# A minibinder against a Bacteroides MutS-like domain

The target was the DNA mismatch repair protein MutS-like N-terminal domain-containing protein from Bacteroides.

Target sequence: MIELFDNLKNIYPDKIILLRIDNYYELYREDAKRASGVLHINALTRIVNDEDISVIRFHMQDLSRNLEKLVRGGLKVAIYDDKL

Starting design, a 94-residue minibinder: MKRLYIVYVVKVDDDEDIDEVIKKALKKKYAYHIVWFDKDDEKKIEKYYKRIKEYLEEKIGKENVNVELKEGEDDDDEPYYYALINIKREDDEE

Every structure and binding outcome here was computed, and none was measured.

## The helix face and the edge strand

The Glu68→His variant of the binder was predicted to bind more weakly than the starting design. Glu68, in the binder's third strand, had hydrogen-bonded to target Ser64, whereas histidine found no steady partner. Binder Tyr32 also lost target Leu63 and Ile79, and binder Glu73 its salt bridge to target Arg65, so the cost may have been spread widely.

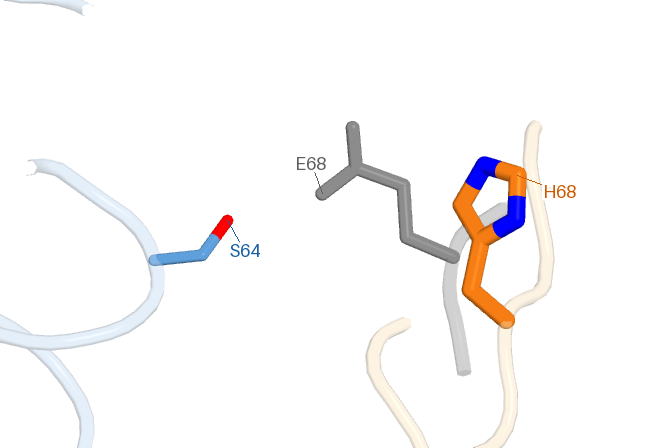
Glu68→His near target Ser64, with the old side chain gray, the new one orange and target residues blue. Only one of the repeated predictions is pictured each time, with dashes for its possible hydrogen bonds; the text counts only contacts that most of the models share.

The predicted outcome of Leu4→Tyr + Val7→Asn was a large loss, and the complex could no longer be modelled with confidence. In the binder's first strand, Leu4 had rested against target Tyr12, Ala78 and Tyr80. Val7 had touched target Leu67, Val77 and Ile79, pairing backbones with Val77. A polar amide probably suited that greasy site poorly, but the bulkier tyrosine could also have been responsible.

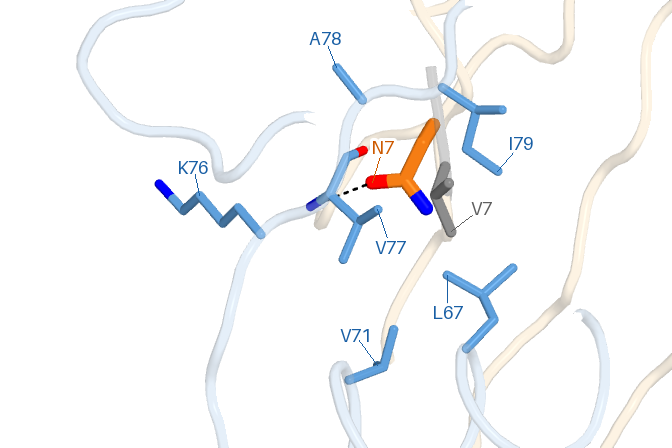
Val7→Asn among target Leu67, Val71, Lys76, Val77, Ala78 and Ile79.

Tyr5→Phe was computed to enhance affinity and gave the best design so far. Both residues made a backbone hydrogen bond with target Ile79 and lay against target Asp81. Only a hydroxyl had been removed, and the unchanged contacts did not explain the gain.

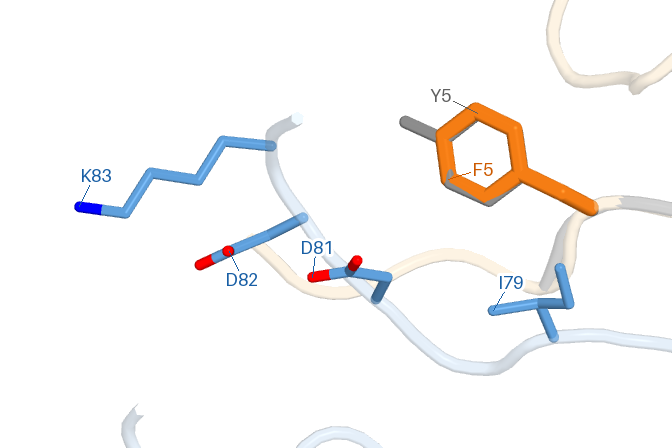
Tyr5→Phe beside target Ile79, Asp81, Asp82 and Lys83.

The Glu68→Met + Tyr82→Trp variant was a stronger predicted binder than the best design so far, and both changes were carried forward. Met68 gave up the hydrogen bond to target Ser64, which was evidently dispensable in this setting. In the fourth strand, Tyr82 had bonded to that serine's backbone and touched target Glu68, while Trp82 lay against both residues. The broader ring may have covered the helix better, although neither change was tried alone.

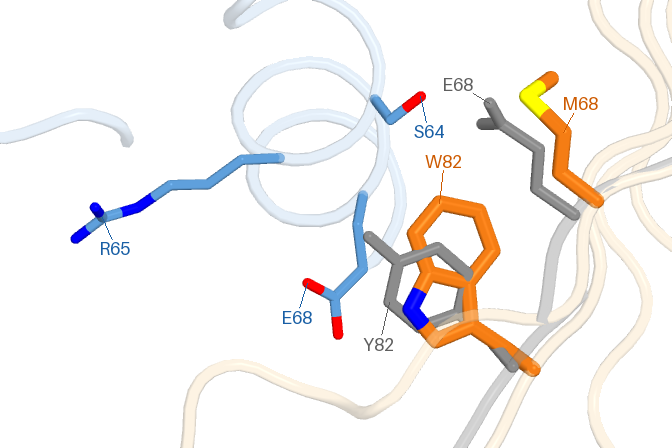
Tyr82→Trp and Glu68→Met near target Ser64, Arg65 and Glu68.

Val9→Leu made no difference to modelled engagement of the target and was not kept. The longer first-strand side chain reached target Val71, which valine had only grazed, but the added contact brought no evident benefit.

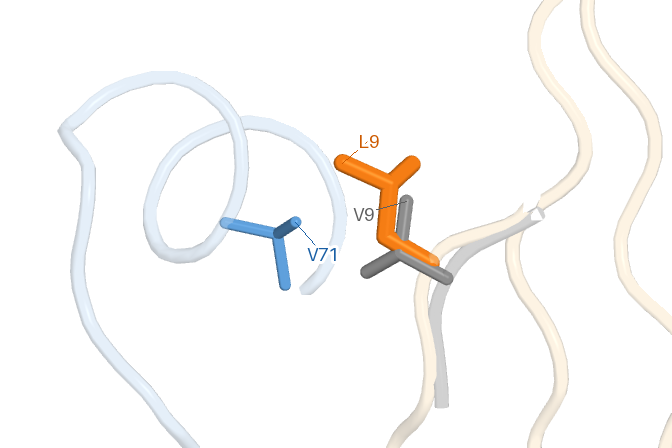
Val9→Leu beside target Val71.

The reversion Phe5→Tyr was predicted to reduce affinity. Contacts with target Ile79 and Asp81 persisted, while binder Lys88 left target Asp82 for the like-charged Lys83. That repulsion may have contributed, and phenylalanine was now favored in two backgrounds.

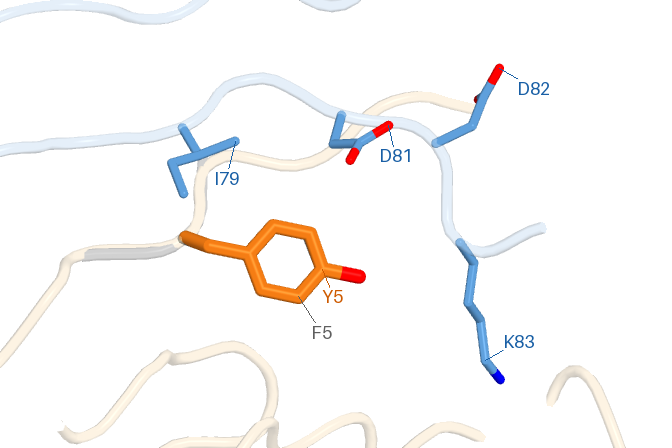
Phe5→Tyr beside target Ile79, Asp81, Asp82 and Lys83.

The Ile6→Phe + Ile87→Met variant was expected to bind more weakly than the best design so far. Ile6 had touched target Lys15, and the ring added Tyr12 and Ala78. Binder residue 87 hardly reached target Leu84 in either form. Meanwhile binder Asn86 lost its contact with that leucine, and binder Lys88 its bond to the target Asp82 backbone. Gains at one site may have been offset elsewhere, with neither change separately accountable.

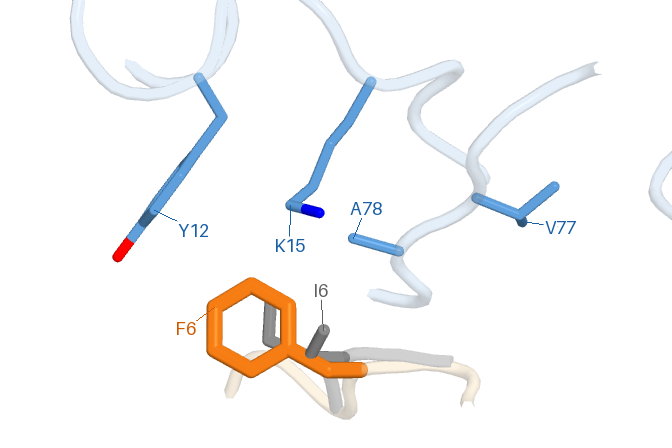
Ile6→Phe among target Tyr12, Lys15, Val77 and Ala78.

## The outer loops and the fourth strand

The computed outcome of Glu63→Asp was no change, and glutamate stayed. This binder loop residue kept its charge and only brushed target Leu84 at either length.

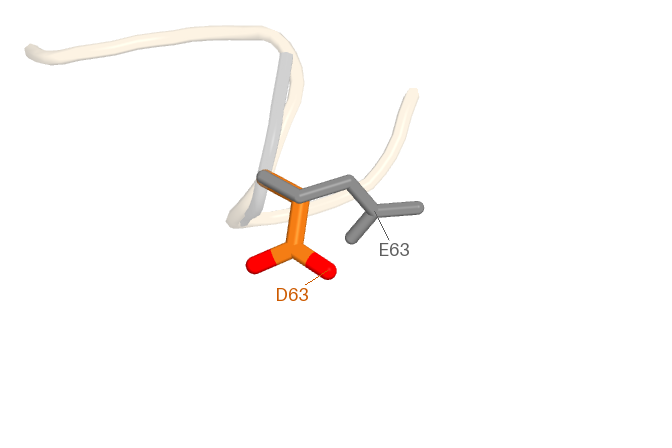
Glu63→Asp, with no target residue close enough to be drawn.

Trp82→Arg sharply reduced predicted affinity. Tryptophan had lain against target Ser64 and Glu68, whereas arginine formed a hydrogen bond to the first and a salt bridge to the second. Binder Tyr32 also lost target Leu63 and Ile79. Exposed polar pairs must compete with water, and here they apparently could not replace a broad aromatic surface.

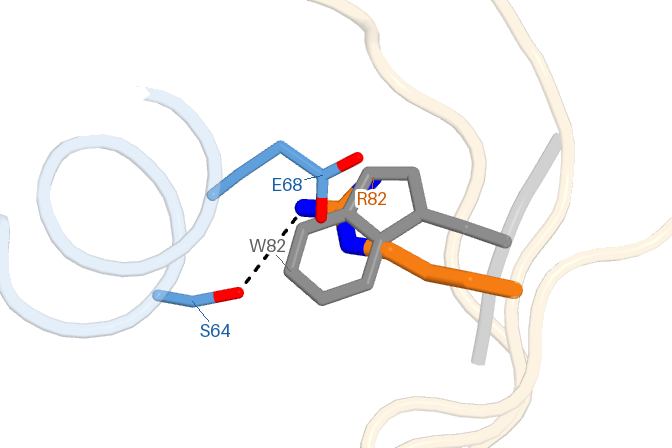
Trp82→Arg beside target Ser64 and Glu68.

The Asp75→Gln variant matched the best design so far in predicted binding and was set aside. Neither residue at this binder loop position held a steady target contact, consistent with its charge mattering little.

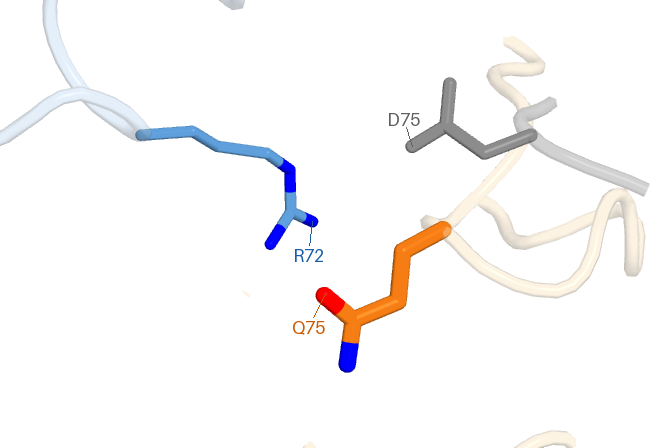
Asp75→Gln near target Arg72.

## The binder's amino terminus

The modelled outcome of Arg3→Asn was an improvement, and the change was kept. Asparagine preserved the backbone hydrogen bond with target Asp81 and also settled against target Tyr80, Asp81 and Asp82. Binder Lys2 released Tyr80 and Asp81, while binder Met1 and Leu4 gained target Leu8, and binder Phe5 gained target Leu84. The shorter side chain seemed to let the whole terminus reseat. Despite the acidic neighbors, a positive charge was not needed here.

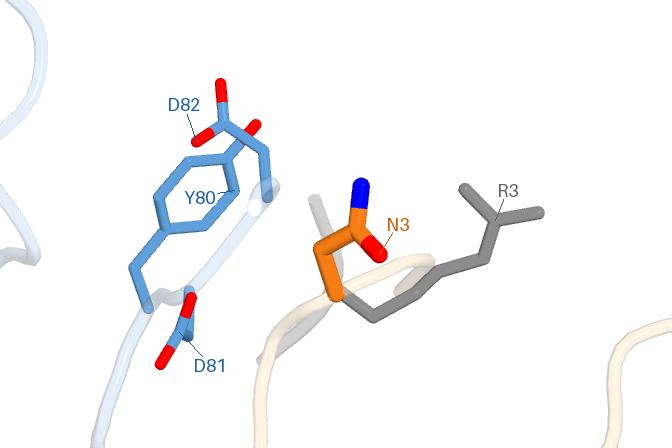
Arg3→Asn beside target Tyr80, Asp81 and Asp82.

Leu4→Ile + Arg89→Lys was computed to lower affinity greatly. Ile4 retained leucine's contacts with target Leu8, Tyr12 and Tyr80 and added Ala78, while binder loop residue 89 had no steady partner in either form. Along the target helix, binder Trp36, Lys70 and Glu73 lost their packing against Glu68, Ser64 and Arg65, respectively. The local contacts did not explain so large a loss.

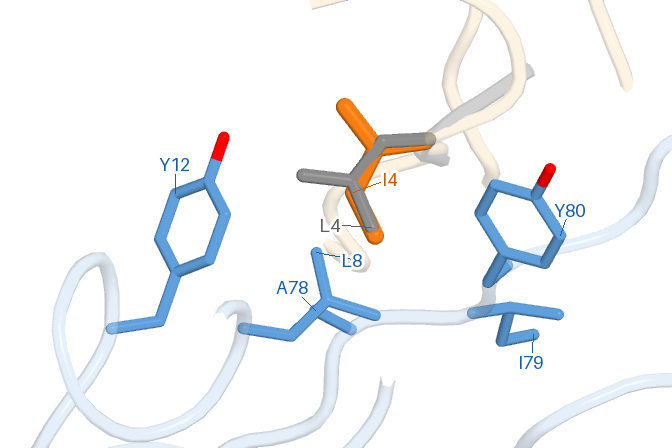
Leu4→Ile among target Leu8, Tyr12, Ala78, Ile79 and Tyr80.

## The hydrophobic patches and their rim

The Ile34→Val variant was predicted to bind about as well as the best design so far, which stood. Both second-strand residues touched target Leu67 and Val71. Binder Val9 and Trp36 also closed on Val71, perhaps compensating for the missing carbon.

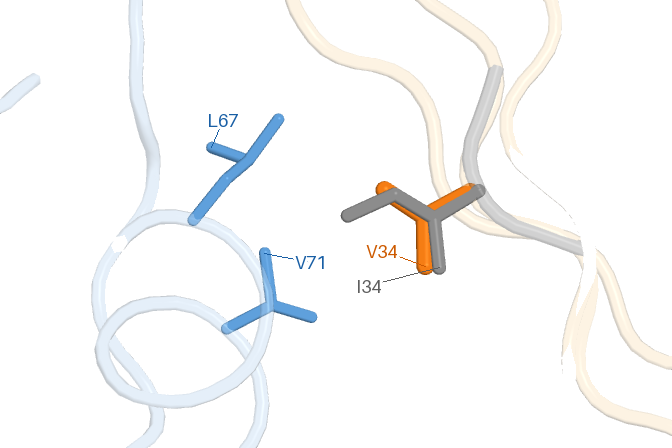
Ile34→Val against target Leu67 and Val71.

Leu4→Ile + Leu26→Ala left computed engagement unchanged and was not adopted. Ile4 again added target Ala78, and residue 26, in the binder's first helix, had no steady target contact before or after. Isoleucine was therefore tolerable in this pairing. That cast suspicion on Arg89→Lys, or its combination with Ile4, in the earlier step, without proving the case.

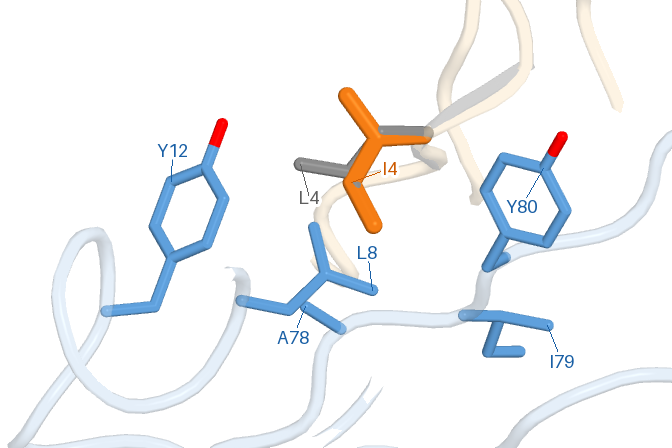
Leu4→Ile beside target Leu8, Tyr12, Ala78, Ile79 and Tyr80.

Tyr80→Phe + Asn86→Gln was neutral for predicted affinity and was not carried forward. Without its hydroxyl, binder loop residue 80 exchanged a hydrogen bond to target Glu68 for contact with target Arg72. Gln86 reached target Leu84, which asparagine had only skimmed, and binder Asp74 lost its salt bridge to Arg72. These gains and losses may have cancelled.

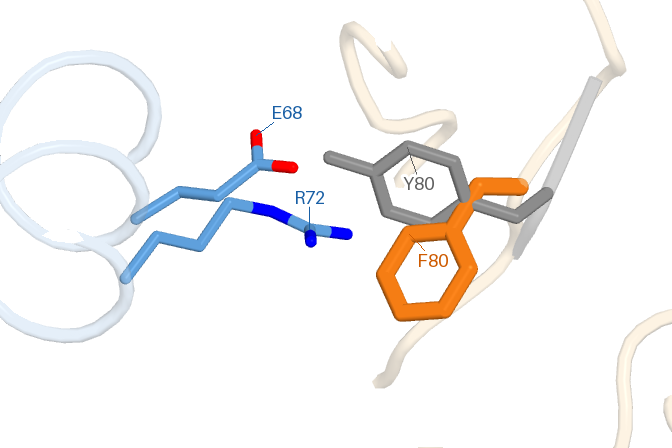
Tyr80→Phe near target Glu68 and Arg72.

The Ile6→Met + Ile34→Tyr variant was a far weaker predicted binder than the best design so far. Met6 kept target Tyr12 and Lys15 and added Ala78. Tyr34 still touched target Val71 but traded Leu67 for Glu68, and binder Glu73 and Asp74 lost target Arg65 and Arg72, respectively. The ring may have been too large for a site that accepted isoleucine and valine. However, both variants that replaced Ile6 fared worse, so methionine could have shared the cost.

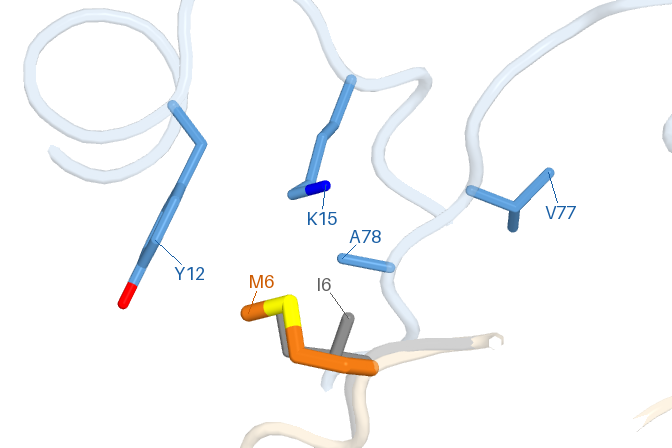
Ile6→Met among target Tyr12, Lys15, Val77 and Ala78.

## What the target asked of a binder

The best design overall carried Arg3→Asn + Tyr5→Phe + Glu68→Met + Tyr82→Trp. Its interface was modelled with confidence, and its predicted binding was far better than at the start.

Final design: MKNLFIVYVVKVDDDEDIDEVIKKALKKKYAYHIVWFDKDDEKKIEKYYKRIKEYLEEKIGKENVNVMLKEGEDDDDEPYYWALINIKREDDEE

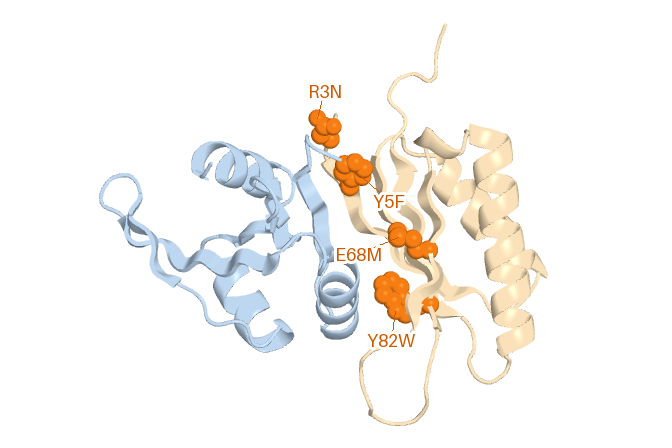
The final complex, with the target pale blue, the binder pale orange and side chains that differ from the start as orange spheres.

The predictions favored a binder that paired its backbone with the target's edge strand, through binder residues 3, 5 and 7 to target Asp81, Ile79 and Val77. Along that stretch they preferred asparagine to arginine at binder position 3 and phenylalanine to tyrosine at 5. The best design kept aliphatic side chains at 4, 6 and 7, facing target Leu8, Tyr12, Lys15, Val77 and Ile79.

On the target helix, they favored isoleucine or valine at binder position 34 against Leu67 and Val71, flanked by the binder's aromatic Tyr32 and Trp36. Tryptophan at binder position 82, introduced together with methionine at 68, covered target Ser64 and Glu68.

The predictions argued against arginine at binder position 82 and histidine at 68. Less certainly, because the changes came in pairs, they disfavored a polar residue at 7, tyrosine at 4 or 34, replacement of Ile6, and lysine at 89. Additional contacts, even a new salt bridge, did not by themselves improve predicted binding.